# Substitutions in a nanobody against an ATPase

The target is an ATPase, possibly a single domain of it, and the binder is a 118-residue nanobody.

Target sequence: MSLTTGPIENVGNQPANANKVRVKILNRTAGPLTGVARVFRLDGSLVLIEQVNFNVNSNASTFATLSLVHPAFGQAFEYEVQIVPNQPGGLYSVYGLTAESVIITAQRVVNSELTQFL

Starting nanobody: QVQLVESGGGLVQAGGSLRLSCAASGSGLSVRLMGWYRQAPGKQRDFLAVITRGGRTRYADSVKGRFTISRDNAKNTAYLQMNSLKVEDTAVYYCAAEFANLGSTAYWGQGTQVTVSS

Predicted complex (target, then binder):
């Protein structure tokens, strides 16, 4: 069971556009919660920018931070975050962050807003 | 093999205009991001502009309003229209591109010299 934010616009934001995203991960289950978080650049196609693995013990939490900045082409104009857990029962949220790690309110995606896809 | 070839550089008087071209060729001719950089002697390579396949653009502050990036997707070619040229625009101008079938790695051209005389 995979989760997506859908497309997120990354221009014209306050205080600035996002340079990174933070995926928050909460495991309230009795077993381990593992998987991968991915960020994609959207520009008429779907391009993987970065992925990170996560492994969260029972009754624990963590986060993963993924870059939206291409070394040559700079900050993504729009993006998607995908969360691919190996077990059910995880809880997730996503935050777009400026380079200074300031939360961009318009780019908060809470657990109930994530869309399941196959 | 992929190749980027810049053209259109040369000598121009201050206040003048030039149009640079960057033709991309090679396996998997789908080109995603294209961008322009420049490097003056003794300086680091500076970002100038980027354009997505869908036509979204971003510019460095130093050239905004004077330079315009565009592209012709059918020809896999990007252009940089440079107006109101100044002596400080003298540099080697480089094209960069991302190819769809080659991941997100940036590929670079050999560069074309632009010299602006007073």
């Amino acid at each position: 069971m995979s989760l997506t934010t859908g497309p997120i616009e990354n221009v014209g934001n306050q205080p600035a556009n996002a340079n990174k995203v933070r995926v928050k991960i909460l495991n309230r289950t009795a077993g381990p919660l593992t998987g991968v978080a991915r960020v994609f650049r959207l520009d008429g196609s779907l391009v993987l920018i970065e992925q990170v693995n996560f492994n969260v013990n029972s009754n624990a939490s963590t986060f993963a931070t993924l870059s939206l900045v291409h070394p040559a082409f700079g900050q993504a104009f729009e993006y998607e975050v995908q969360i691919v857990p190996n077990q059910p029962g995880g809880l997730y949220s996503v935050y777009g962050l400026t380079a200074e790690s300031v939360i961009i309110t318009a780019q908060r995606v809470v657990n109930s807003e994530l869309t399941q896809f196959l | 093999q992929v190749q980027l070839v810049e053209s259109g550089g040369g000598l121009v008087q201050a206040g003048g205009s030039l149009r640079l071209s960057c033709a991309a060729s090679g396996s998997g001719l789908s080109v995603r991001l294209m961008g322009w950089y420049r490097q003056a002697p003794g300086k680091q390579r500076d970002f100038l502009a980027v354009i997505t396949r869908g036509g979204r653009t971003r510019y460095a502050d130093s050239v905004k309003g004077r330079f315009t990036i565009s592209r012709d997707n059918a020809k896999n070619t990007a252009y940089l229209q440079m107006n109101s040229l100044k002596v400080e625009d003298t540099a080697v101008y480089y094209c960069a591109a991302e190819f769809a079938n080659l991941g997100s790695t940036a590929y670079w051209g050999q560069g074309t010299q632009v010299t602006v005389s007073s």

Residues are numbered sequentially along each chain, with no antibody numbering scheme. The target site combines the strand residues R41, V47 to I49 and E78 with the loop residues E9, D43 to S45, H70 to Q75 and F77. All structures and binding effects here are computed, and none is an experimental finding.

At the start, the binder's L33, V50, A96, E98 and A106 surround the target's F73, and its Y37 hydrogen-bonds to the backbone of the target's A72. CDR2 lies against the target's F77.

## R56S

With R56S in CDR2, predicted affinity is essentially unchanged. The arginine forms salt bridges with the target's E9 and E78 and touches V11 and F77. Serine keeps only the F77 contact, but it hydrogen-bonds to the target's D43, as does the backbone of the binder's G54. The new bonds may offset the lost charge pairing. The starting design stays.

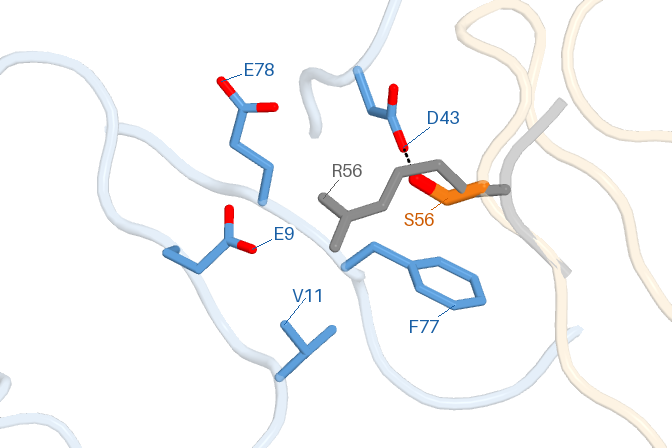
R56S, with the old side chain in gray, the new one in orange and the target's E9, V11, D43, F77 and E78 in blue. Each close-up shows one of several predicted models, with close polar atoms joined by dashes; only those that persist from model to model count as bonds in the text.

## L33D and R56L

Combining L33D in CDR1 with R56L sharply decreases predicted affinity, and no reliable binding mode emerges. L33 normally rests against the target's R41 and F73, so aspartate may be placing a charge where a hydrophobic group fits better. Leucine at 56 cannot form salt bridges either, and the two effects cannot be separated.

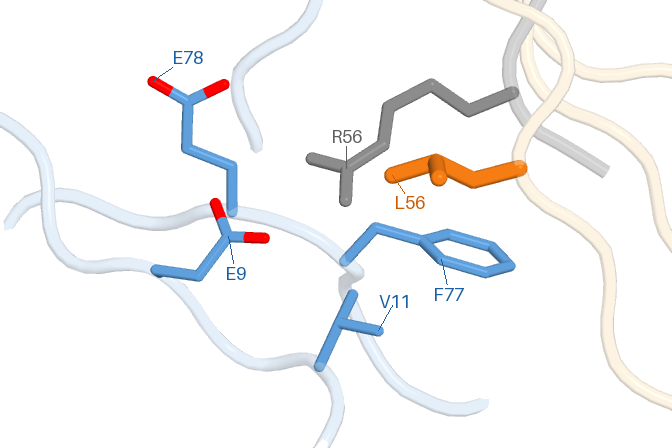
R56L with the target's E9, V11, F77 and E78.

## G35R and A97P

Predicted affinity falls steeply with G35R in CDR1 and A97P in CDR3. Both original residues only graze the target's F73, and the variant has no dependable placement. Arginine may crowd the ring, or proline may distort the base of CDR3.

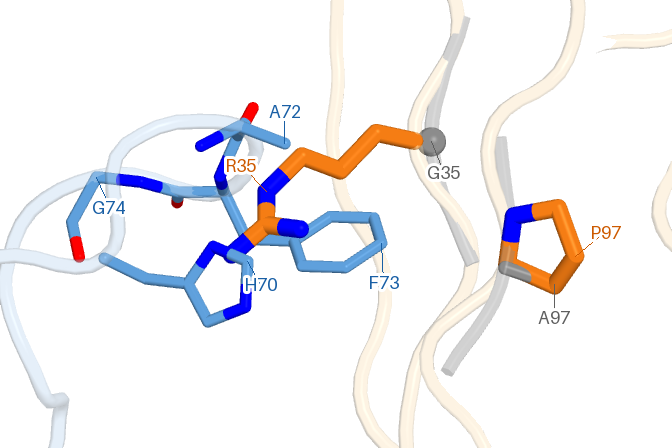
G35R and A97P laid onto the earlier pose, near the target's H70, A72, F73 and G74.

## R56K and A96R

R56K together with A96R in CDR3 gives a large decrease in predicted affinity, leaving the complex uncertain. Lysine preserves the charge facing the target's E9 and E78, whereas arginine replaces a small side chain against the target's F73. Crowding at 96 is plausible, though this pair cannot establish it.

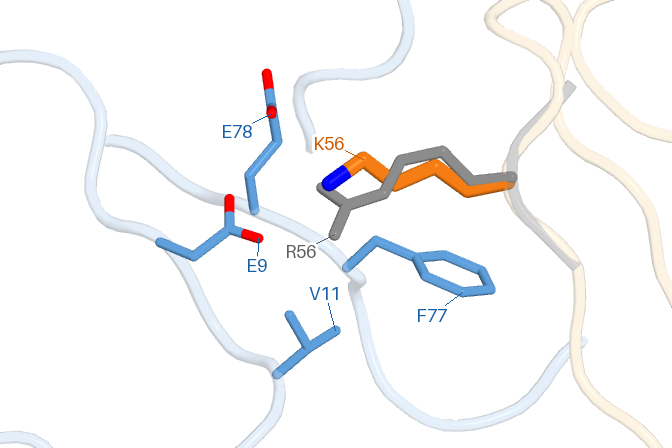
R56K laid onto the earlier pose, near the target's E9, V11, F77 and E78.

## R58Y

R58Y in CDR2 greatly decreases predicted affinity. The arginine lies along the target's Q75 and F77 and hydrogen-bonds to the Q75 backbone. With tyrosine, no convincing pose is found. A rigid ring probably cannot reproduce the flexible reach and hydrogen bonding of arginine.

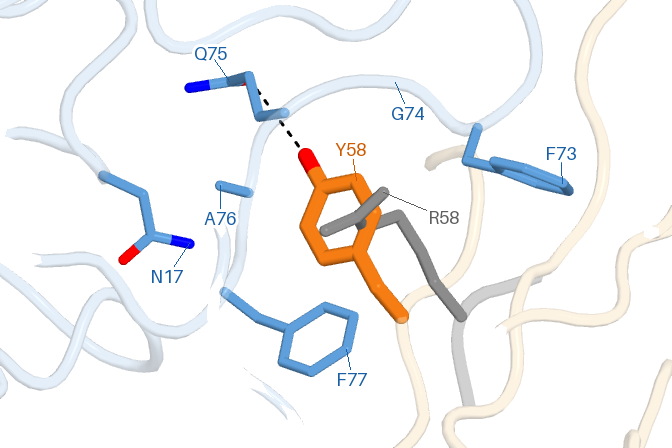
R58Y with the target's F73, G74, Q75 and F77.

## N101G

Predicted affinity holds about level with N101G in CDR3. Neither residue makes a lasting contact with the target, which fits the lack of effect. The substitution is not carried forward.

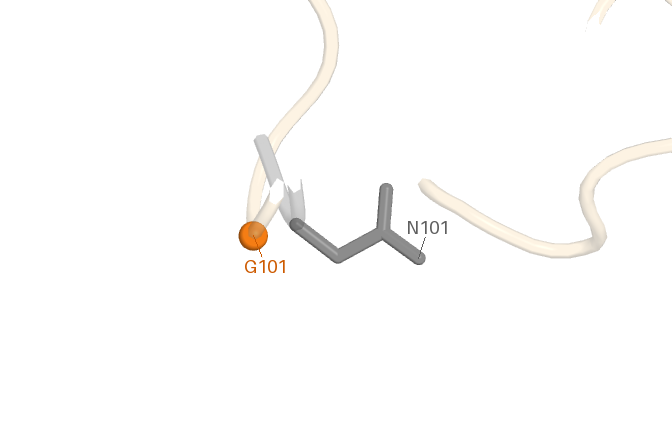
N101G, with no target residue close enough to be drawn.

## G35Y

G35Y alone causes a large decrease in predicted affinity, with no reliable pose. Glycine sits at the edge of contact with the target's F73, and its lack of a side chain may leave room for that ring. This reading also fits the earlier variant containing G35R.

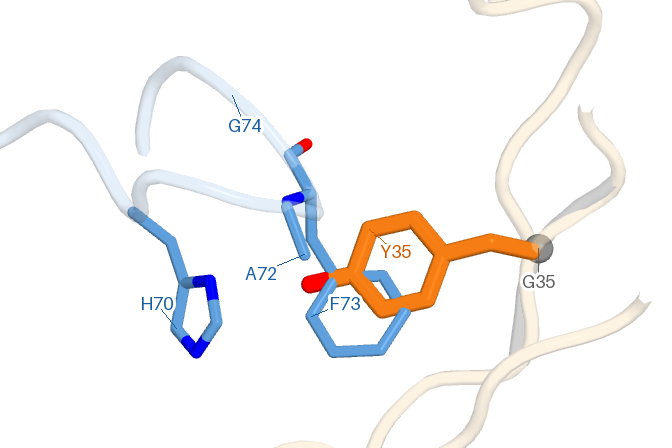
G35Y laid onto the earlier pose, near the target's H70, A72, F73 and G74.

## T57F and R58H

The CDR2 pair T57F and R58H strongly decreases predicted affinity, and the docking becomes uncertain. T57 only brushes the target's F77, while R58 bonds to the target's Q75 backbone. Losing arginine could be enough, as with R58Y, but the phenylalanine may contribute.

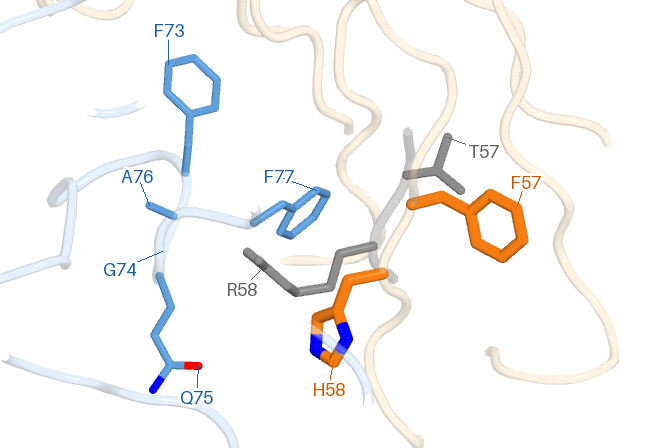
T57F and R58H with the target's F73, G74, Q75 and F77.

## T52S

T52S in CDR2 increases predicted affinity. Serine keeps threonine's contacts with the target's D43 and F77 and adds a hydrogen bond to D43. The binder's R53 now touches the target's G44, and its G54 makes a backbone-to-backbone hydrogen bond with D43. Removing a methyl group seems to let the two loops settle closer. This variant becomes the best design so far.

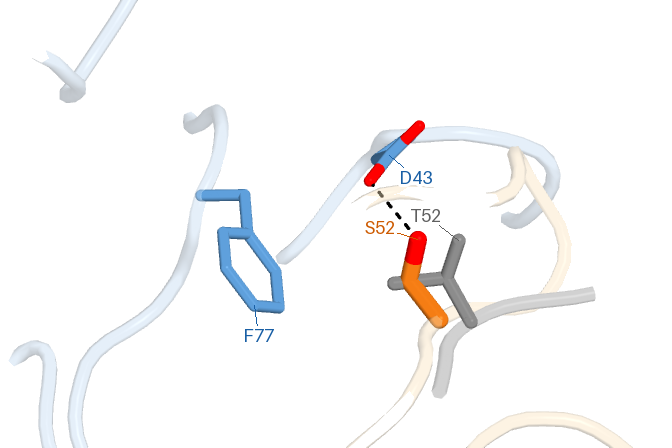
T52S with the target's D43 and F77.

## E98Q

Made on the T52S design, E98Q in CDR3 decreases predicted affinity by a wide margin. Glutamine still touches the target's F73 but loses the salt bridge to its R41. The two side chains are nearly the same size, which points to the negative charge as the important feature.

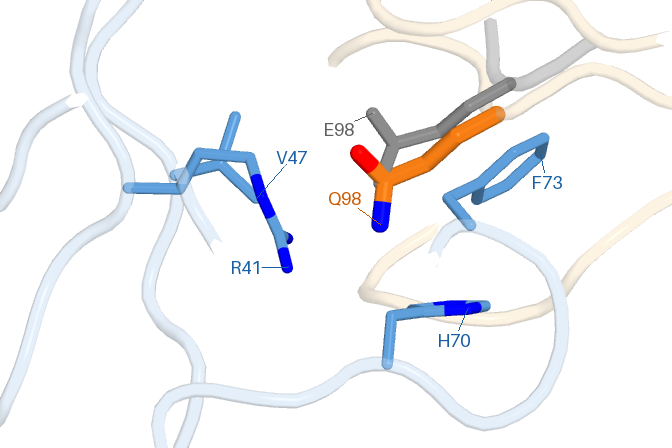
E98Q with the target's R41, V47, H70 and F73.

## G54D and S104N

Predicted affinity increases with G54D in CDR2 and S104N in CDR3. D54 keeps the backbone bond to the target's D43, nestles against D43 and G44, and adds a hydrogen bond to the G44 backbone. N104 keeps its backbone bond to the target's H70 and also reaches the backbone of I49.

These gains apparently outweigh the costs: the binder's S52 loses its hold on D43, R53 leaves G44, and E98 now lies near the like-charged D43. Neither substitution can be credited alone. Both join T52S in the best design so far.

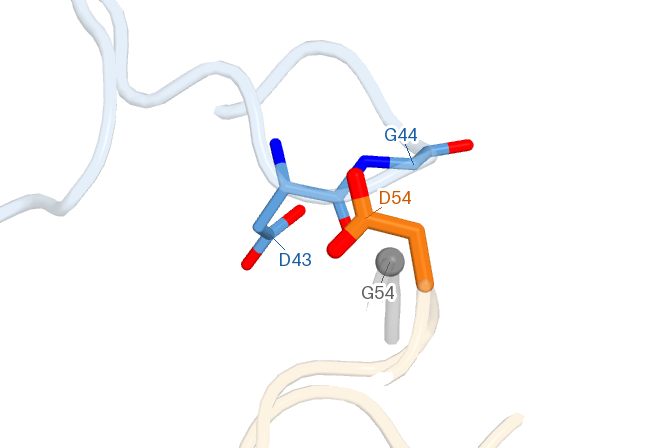
G54D with the target's D43 and G44.

## E98D

E98D decreases predicted affinity. The salt bridge to the target's R41 survives, and the residue now touches F73 and is clear of D43. However, the binder's N104 loses its bond to the target's H70, R58 leaves G74, and D54 approaches the like-charged E78. Despite regained contacts at the binder's S52 and R53, the shorter side chain may hold the salt bridge only by shifting the interface.

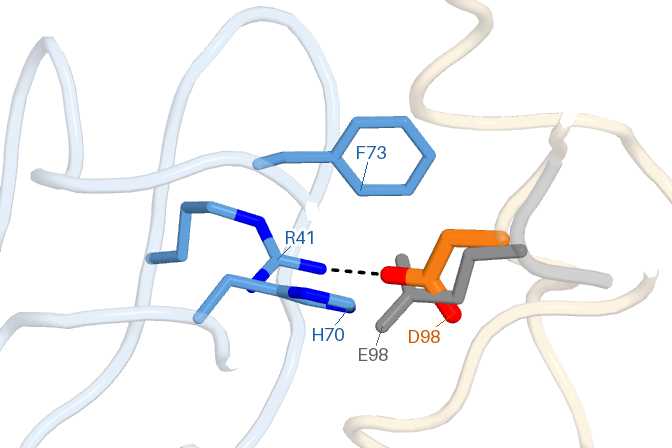
E98D with the target's R41, H70 and F73.

## S52Y and R53G

With S52Y and R53G in CDR2, predicted affinity decreases. Tyrosine extends serine's F77 contact to the target's R41 and D43 and bonds to the F77 backbone, while position 53 stays marginal to D43. The binder's E98 gains a hydrogen bond to the target's H70, but its R56 loses the salt bridge to E9 and its R32 nears the like-charged R41. Added bulk or a more flexible loop could be responsible, and the extra contacts do not compensate.

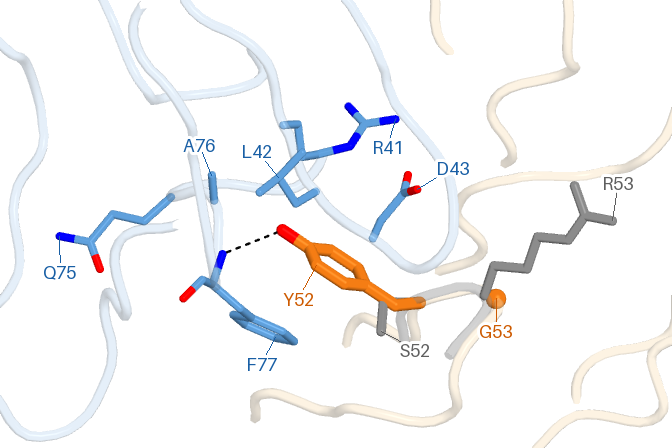
S52Y and R53G with the target's R41, D43, Q75 and F77.

## S52D

S52D also decreases predicted affinity. Aspartate still touches the target's F77, but the binder's D54 loses its hydrogen bonds to the target's D43 and G44, and R32 again nears R41. Another negative charge probably pushes CDR2 away from the acidic D43.

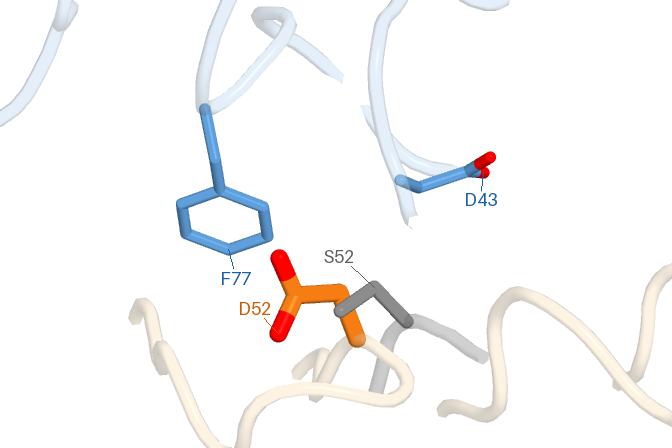
S52D with the target's D43 and F77.

## D54W and R58Q

A large decrease in predicted affinity follows D54W with R58Q. Tryptophan still touches the target's D43 and G44 but bonds to neither. In the best design so far, R58 bonds to the backbones of the target's F73 and Q75, whereas glutamine retains only contact with F77. Both lose polar anchors, so either could explain the drop.

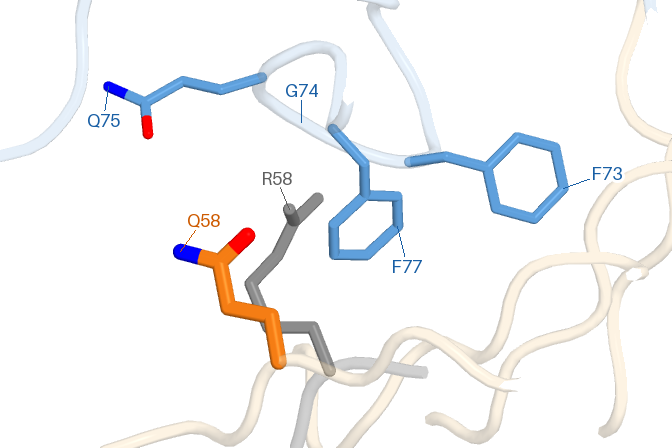
R58Q with the target's F73, G74, Q75 and F77.

## R56N and N104D

Pairing R56N with N104D sharply decreases predicted affinity. N56 touches the target's F77 but forms no salt bridges to E9 or E78. D104 stays bonded to the target's H70 and loses the I49 backbone, plausibly because aspartate lacks asparagine's hydrogen-bond donor. The binder's D54 also loses its backbone bond to the target's D43 and nears E78. Since R56S was tolerated in the starting design, the missing salt bridges may not be the whole explanation.

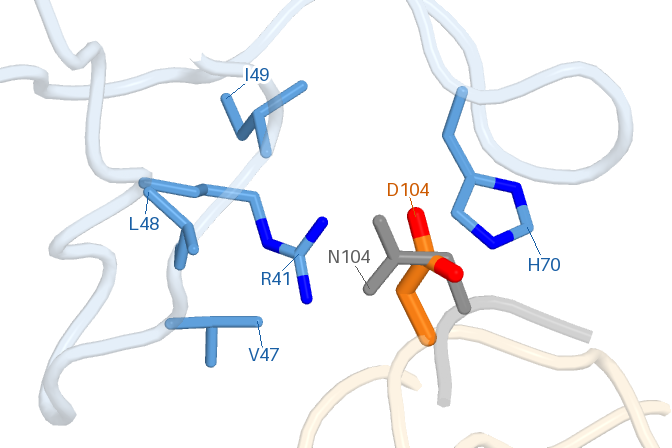
N104D with the target's R41, V47, I49 and H70.

## The resulting design

The best design overall carries T52S, G54D and S104N. Its predicted affinity is higher than that of the start, and its interface is modelled with confidence.

Final nanobody: QVQLVESGGGLVQAGGSLRLSCAASGSGLSVRLMGWYRQAPGKQRDFLAVISRDGRTRYADSVKGRFTISRDNAKNTAYLQMNSLKVEDTAVYYCAAEFANLGNTAYWGQGTQVTVSS

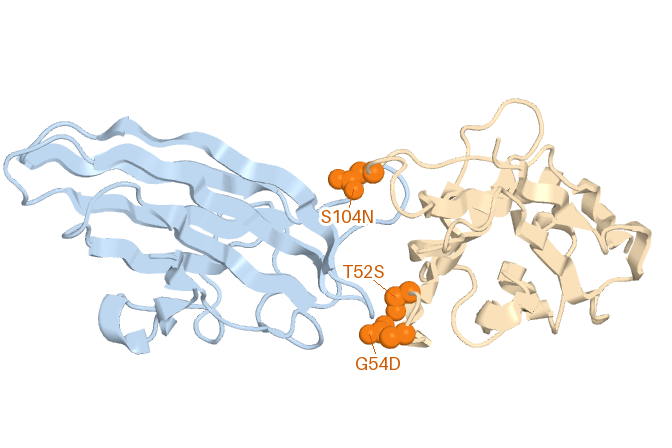
The final complex, with the target in pale blue, the binder in pale orange and the side chains that differ from the start as orange spheres.

## What this target wants from a binder

The predictions favor a snug, largely nonpolar pocket for the target's F73, lined by the binder's L33, V50, A96 and A106. Glycine at 35 appears to leave the necessary room, and Y37 holds the neighboring target backbone.

Around that pocket, they favor glutamate at binder position 98 to pair with the target's R41, and arginine at 58 to bond to the backbone of the target's F73 and Q75. Binder position 52 does best with a small, neutral serine. D54 and N104, favored as a pair, add hydrogen bonds to the target's backbone at G44 and I49. R56 complements the target's E9 and E78, although serine can stand in for it in the starting design.

The predictions argue against bulk at binder position 35, negative charge at 52, neutralizing or shortening E98, and replacing R58.